The binder covered a surface of small nuclear ribonucleoprotein polypeptide A' made of a row of β-strands and their adjoining loops. In the starting design, a 64-residue minibinder, a short strand paired with the edge of this sheet, while two helices lay against its face and the nearby loops.

Target sequence: MVKLTNLGATLDQFDAIDFSDNEIRKLDGFPLLRRLKTLLMNNNRICRIGEGLEQALPSLTELVLTNNNISELGELDPLSSIKSLTYLSILRNPVTNKKHYRLYVIYKVPQVRVLDFQKVKLKVSLSPSDGTPDGDLFSY

Starting binder sequence: NIRAYSGDDERLRPRLRREIERLMAKTDDEETKEELEQLEEILEGGPVFAVKNYLKENFGIVDD

The two are predicted to dock like this:
Amino acid sequence: MVKLTNLGATLDQFDAIDFSDNEIRKLDGFPLLRRLKTLLMNNNRICRIGEGLEQALPSLTELVLTNNNISELGELDPLSSIKSLTYLSILRNPVTNKKHYRLYVIYKVPQVRVLDFQKVKLKVSLSPSDGTPDGDLFSY
Amino acid sequence: NIRAYSGDDERLRPRLRREIERLMAKTDDEETKEELEQLEEILEGGPVFAVKNYLKENFGIVDD
Repeated sequence: MVKLTNLGATLDQFDAIDFSDNEIRKLDGFPLLRRLKTLLMNNNRICRIGEGLEQALPSLTELVLTNNNISELGELDPLSSIKSLTYLSILRNPVTNKKHYRLYVIYKVPQVRVLDFQKVKLKVSLSPSDGTPDGDLFSY
Repeated sequence: NIRAYSGDDERLRPRLRREIERLMAKTDDEETKEELEQLEEILEGGPVFAVKNYLKENFGIVDD
């Protein structure tokens, strides 16, 4: 976030902040927000996620990135460090069209229990010995 | 555009639950009903503002 570094004490009184409907290009630059649990970033232009978000947002539990410009699976890797992250949505980003998208996120960000508003169901329909290359076999 | 919230997301939770149940009663579509049931389960103990946003974006619901 480009312009929030001077507002840390003010913003650190809120449990949720909604930055939707702006023109943000990179998810980074947050001041230390110890209380923040929910971050809504819908309808921006985010194509990059900064490293070390967990340091600024240690309690972040819920992240919604609906309708942004994240296009590559590897761009999601920084989310793995946010160990408190439980609810994640990346709906309407180009990355959701990538082969094995859902499996990639579940594997890379295993602390997430609800992805794109669907519960992660890791052990009910997975079979490691299935061998199917489709990518849609897992109920996740 | 920046909105920030503190402390009172629990006040919104029962209202969103009622909106989800109202939508379930109106729909004949099994897939939509299952979607709403899953959303209601997620709402329980979970992300109030994310569910509010989902309802707005996907069902046209505004509940302020």

Every structure and binding outcome here came from computation, with no experimental measurement. Each variant carried swaps in the binder and was compared with the reference, the best design up to that point.

## Variant 1

Asparagine 1 to aspartate, serine 6 to asparagine, glutamine 38 to phenylalanine and glutamate 41 to glutamine together weakened the modelled interaction. In the reference, binder Asn1 and Gln38 hydrogen-bonded to target Asn22 and the Phe117 backbone, respectively. Binder Ser6 touched target Phe14, and binder Glu41 formed a salt bridge with target Lys119. The variant could not be placed reliably, so no single swap could be blamed.

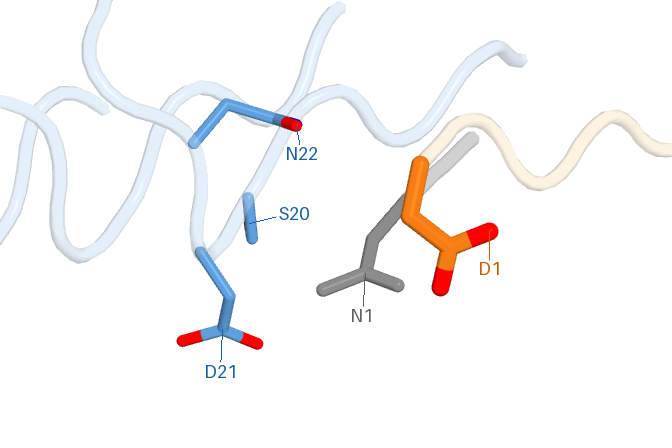
Asparagine 1 to aspartate near target Asp21 and Asn22, with the old side chain gray, the new one orange and target residues blue. Dashes in these pictures mark polar contacts in a single prediction; only those that persist from model to model count as bonds in the text.

## Variant 2

With tyrosine 5 to arginine and glutamate 41 to phenylalanine, the modelled interface deteriorated. Binder Tyr5 had rested on target Ala16 within the strand pairing, and binder Glu41 had paired with target Lys119. Losing either contact may have mattered, but the new binding arrangement was uncertain.

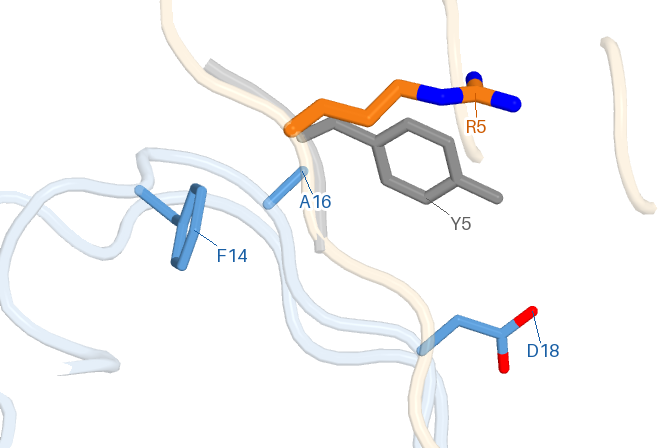
Tyrosine 5 to arginine, with target Phe14, Ala16 and Asp18.

## Variant 3

Swapping proline 47 to lysine made the modelled interaction weaker. This loop proline had lain against target Glu62 and Tyr87. No dependable complex emerged, but a long, charged side chain may have been hard to accommodate there, despite the nearby glutamate.

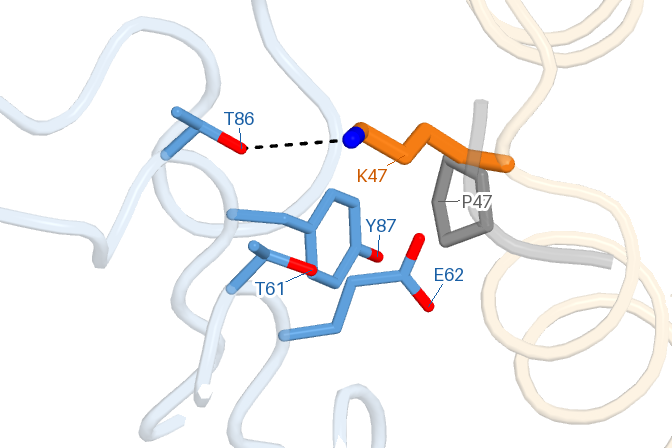
Proline 47 to lysine, beside target Glu62 and Tyr87.

## Variant 4

Isoleucine 42 to phenylalanine and phenylalanine 49 to proline caused the modelled interface to deteriorate. Binder Ile42 had contacted target Val114 and Phe117, and binder Phe49 had covered target Ala16. The variant's placement was unresolved. Crowding by the larger ring and disturbance of the third helix by proline were both plausible.

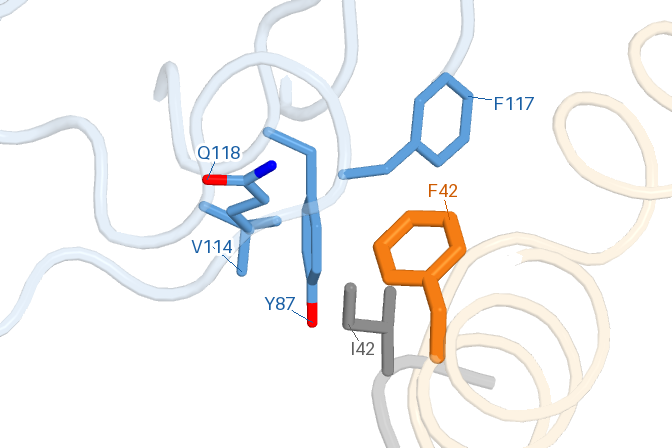
Isoleucine 42 to phenylalanine, with target Tyr87, Val114 and Phe117.

## Variant 5

Glutamate 41 to glutamine, on its own, left the modelled interaction about as strong. The salt bridge to target Lys119 gave way to a glancing contact, suggesting that this charge pair contributed little. The swap was not kept.

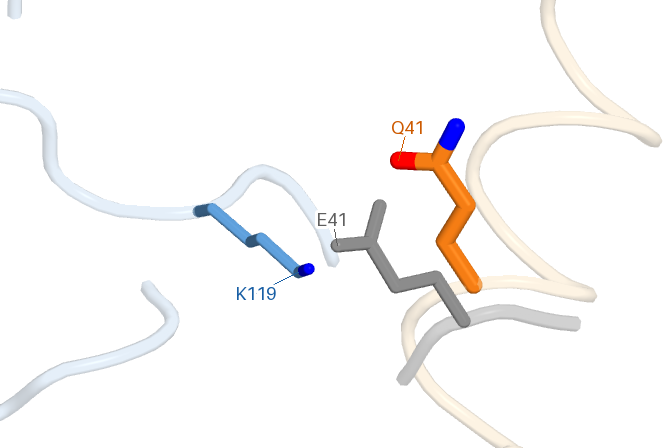
Glutamate 41 to glutamine, beside target Lys119.

## Variant 6

After proline 47 to alanine, the modelled interface held steady. Alanine retained contact with target Tyr87 but not Glu62, while binder Ile42 gained packing against that tyrosine and the binder's Gly45 backbone hydrogen-bonded to it. Given the lysine result, compactness seemed more important than the proline ring itself. The reference kept proline.

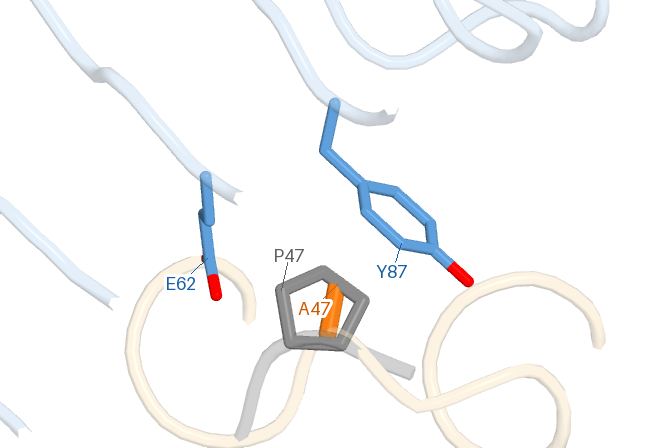
Proline 47 to alanine, with target Glu62 and Tyr87.

## Variant 7

Serine 6 to asparagine made no appreciable difference to the modelled interaction and was not retained. Asparagine still touched target Phe14 and added hydrogen bonds to target Arg35 and the Gln13 backbone, perhaps merely replacing bonds to water. With two of its swaps now neutral alone, variant 1 probably suffered from those at positions 1 or 38, or from the combination.

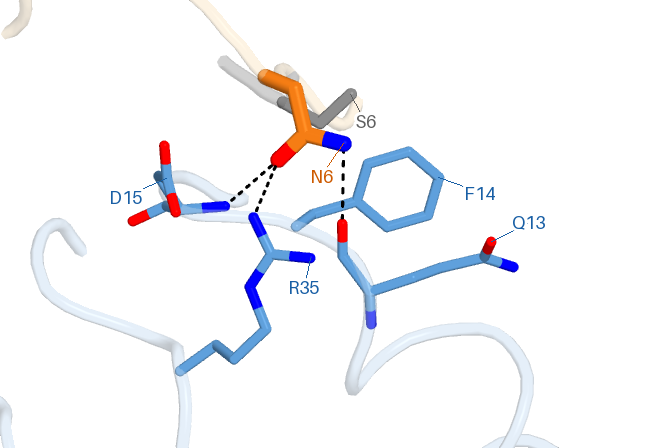
Serine 6 to asparagine, with target Gln13, Phe14 and Arg35.

## Variant 8

Alanine 50 to methionine strengthened the modelled interaction. From the binder's third helix, alanine had reached only target Phe117, whereas methionine also met Val64, Tyr87 and Leu88. Its long, flexible, nonpolar side chain probably filled space over this largely hydrophobic patch. This variant became the reference.

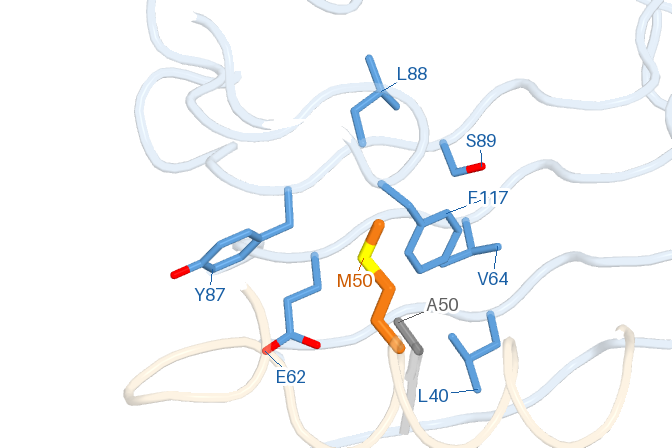
Alanine 50 to methionine, with target Val64, Tyr87, Leu88 and Phe117.

## Variant 9

With alanine 4 to leucine, the modelled interface improved. This strand position kept its contact with target Phe14 and extended to Ile17, probably burying more nonpolar surface beside the paired backbones. Elsewhere, binder Phe49 gained packing with target Leu40 and a backbone hydrogen bond to Glu62, and binder Glu57 regained a salt bridge to target Arg92. Leucine was carried forward.

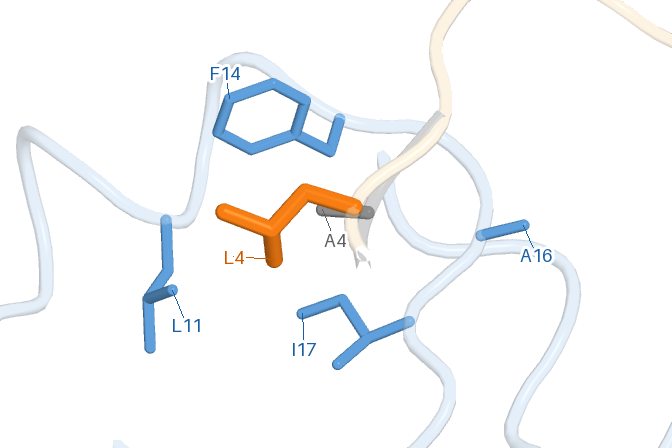
Alanine 4 to leucine, near target Phe14 and Ile17.

## Variant 10

Leucine 39 to tyrosine made the modelled interaction much weaker. The leucine, in the binder's second helix, had leaned on target Phe117, and the variant had no trustworthy bound position. A bulkier ring bearing a hydroxyl may have disrupted packing there or within the binder.

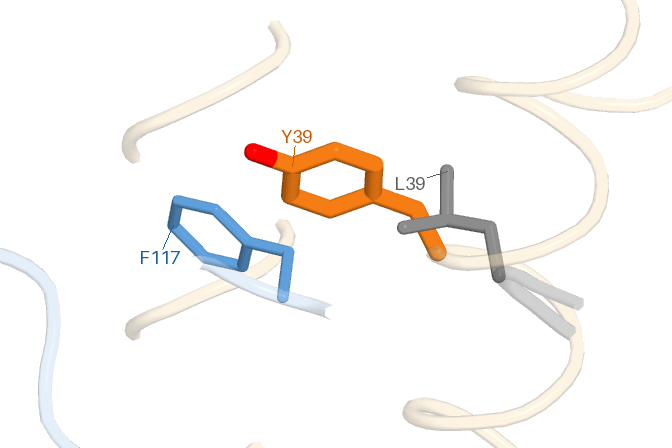
Leucine 39 to tyrosine, beside target Phe117.

## Variant 11

On swapping tyrosine 5 to phenylalanine, the modelled interface deteriorated. Backbone pairing with target Asp15 and Ala16 persisted, as did packing against the latter, so local contacts did not explain the hydroxyl's value. Binder Phe49, however, lost its contacts with target Leu40 and Glu62, hinting at an indirect effect.

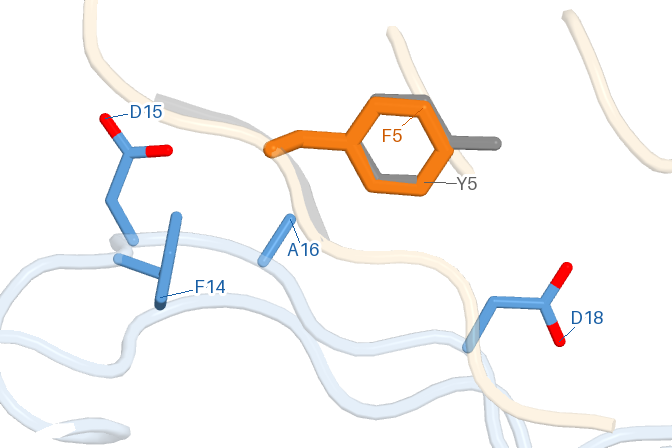
Tyrosine 5 to phenylalanine, with target Asp15, Ala16 and Asp18.

## Variant 12

Arginine 3 to tryptophan, leucine 4 to proline, tyrosine 5 to phenylalanine and tyrosine 54 to leucine greatly weakened the modelled interaction. The three strand residues had engaged target Phe14 through Asp18, and binder Tyr54 had touched target Phe117. No reliable complex was obtained. Proline, which suits β-strands poorly, was a likely contributor, but its effect was not isolated.

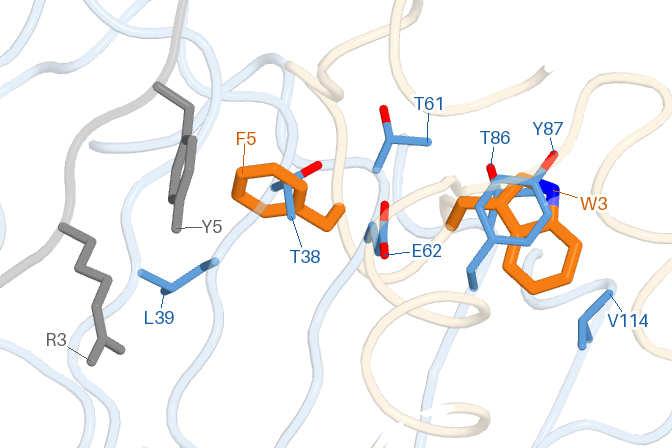
Arginine 3 to tryptophan and tyrosine 5 to phenylalanine, with the variant overlaid on the reference pose and target Thr38, Glu62 and Tyr87 drawn.

## Variant 13

Arginine 3 to methionine left the strength of the modelled interaction essentially unchanged. Packing and a salt bridge with target Asp18 disappeared, but the backbone hydrogen bond survived, suggesting that the main chain mattered most here. Arginine stayed in the reference.

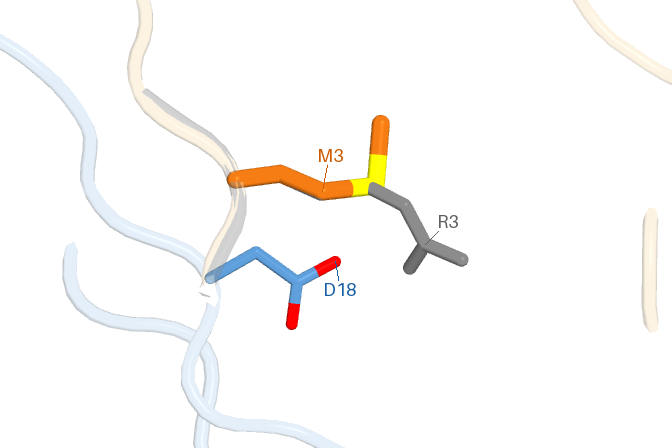
Arginine 3 to methionine, beside target Asp18.

## Variant 14

Tyrosine 54 to lysine and asparagine 58 to aspartate improved the modelled interface, and both were kept. Lysine lay against target Phe117 as tyrosine had, while binder position 58 made no lasting target contact before or after. The contacts did not explain the gain, although opposite charges one turn apart might have stabilized the helix.

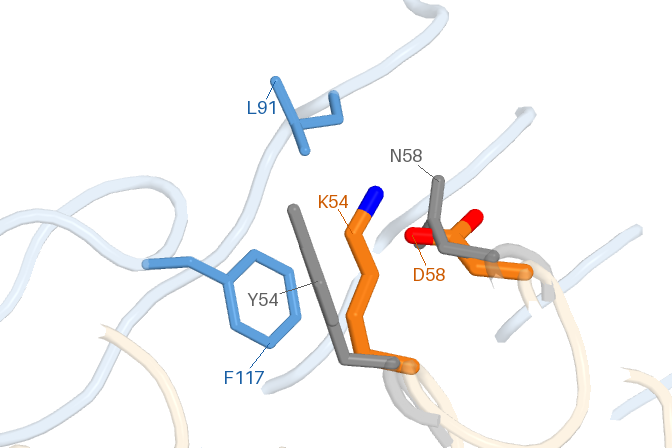
Tyrosine 54 to lysine and asparagine 58 to aspartate, with target Leu91 and Phe117.

## Variant 15

With asparagine 1 to proline, glycine 45 to glutamate, asparagine 53 to serine and glutamate 57 to glutamine, the modelled interaction grew stronger. Binder Pro1 replaced a hydrogen bond to target Asp21 with packing and kept the backbone bond to target Asn22. Binder Gln57 traded the salt bridge with target Arg92 for a hydrogen bond to Asn43.

Binder position 45 lost its backbone bond to target Tyr87, and position 53 remained marginal. The backbone bond to target Glu62 shifted from binder Phe49 to Val48, and binder Met50 stopped packing against that glutamate. All four swaps were carried forward, though none could be credited individually.

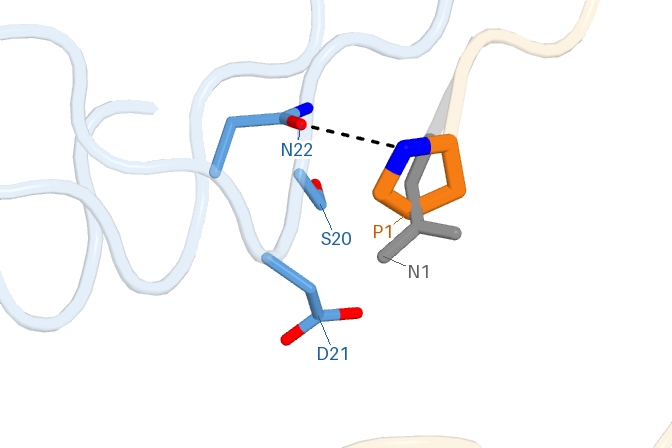
Asparagine 1 to proline, with target Ser20, Asp21 and Asn22.

## Variant 16

Phenylalanine 49 to tyrosine neither strengthened nor weakened the modelled interaction appreciably. The ring still met target Ala16 and Thr38 but left Leu40, which binder Ser53 now contacted while hydrogen-bonding to target Asn42. Binder Ser6 and Val48 lost hydrogen bonds, so gains and losses may have cancelled. Phenylalanine was retained.

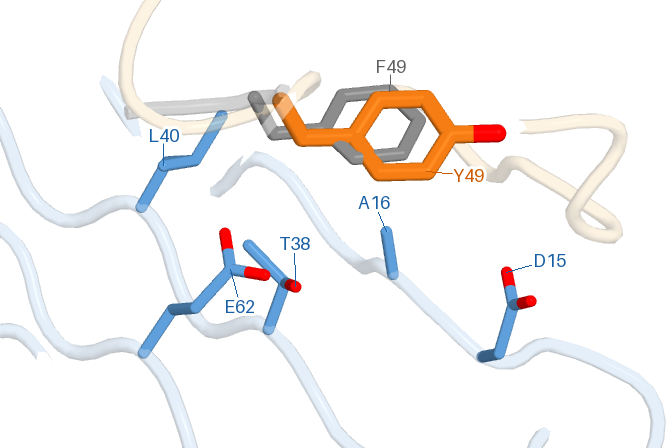
Phenylalanine 49 to tyrosine, with target Ala16, Thr38 and Leu40.

## The resulting design

Variant 15 was the best overall, with a modelled interaction far stronger than at the start and a confidently predicted interface. Its new residues were Pro1, Leu4, Glu45, Met50, Ser53, Lys54, Gln57 and Asp58.

Final binder sequence: PIRLYSGDDERLRPRLRREIERLMAKTDDEETKEELEQLEEILEEGPVFMVKSKLKQDFGIVDD

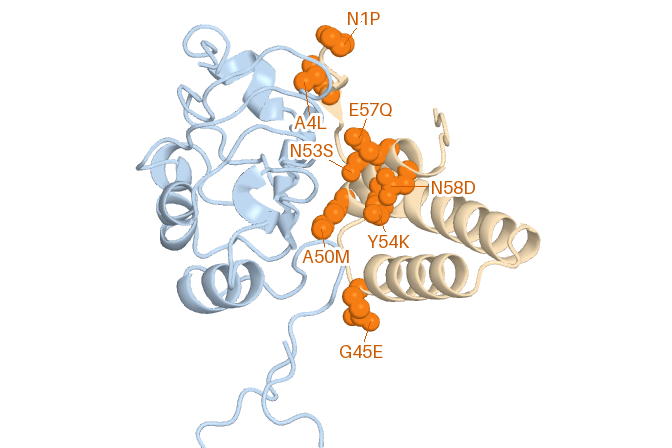
The final complex, with the target pale blue, the binder pale orange and side chains that differ from the start as orange spheres.

The predictions favored two anchors. One was a binder strand, residues 3 to 5, paired through its backbone with target Asp15, Ala16 and Asp18. It did best with a sizeable aliphatic side chain at position 4, against target Phe14 and Ile17, and with tyrosine rather than phenylalanine at 5. The other was a nonpolar cluster of binder Leu39, Ile42 and Met50 around target Phe117, with the long side chain at 50 extending to target Val64, Tyr87 and Leu88. A compact residue at binder position 47 and an aromatic ring at 49 completed this surface.

The salt bridges from binder positions 3 and 41 appeared individually dispensable, and extra hydrogen bonds at 6 brought no predicted gain. The models disfavored tyrosine at 39 and lysine at 47. Proline within the pairing strand or at helical position 49 also looked best avoided, although it was tested only alongside other swaps.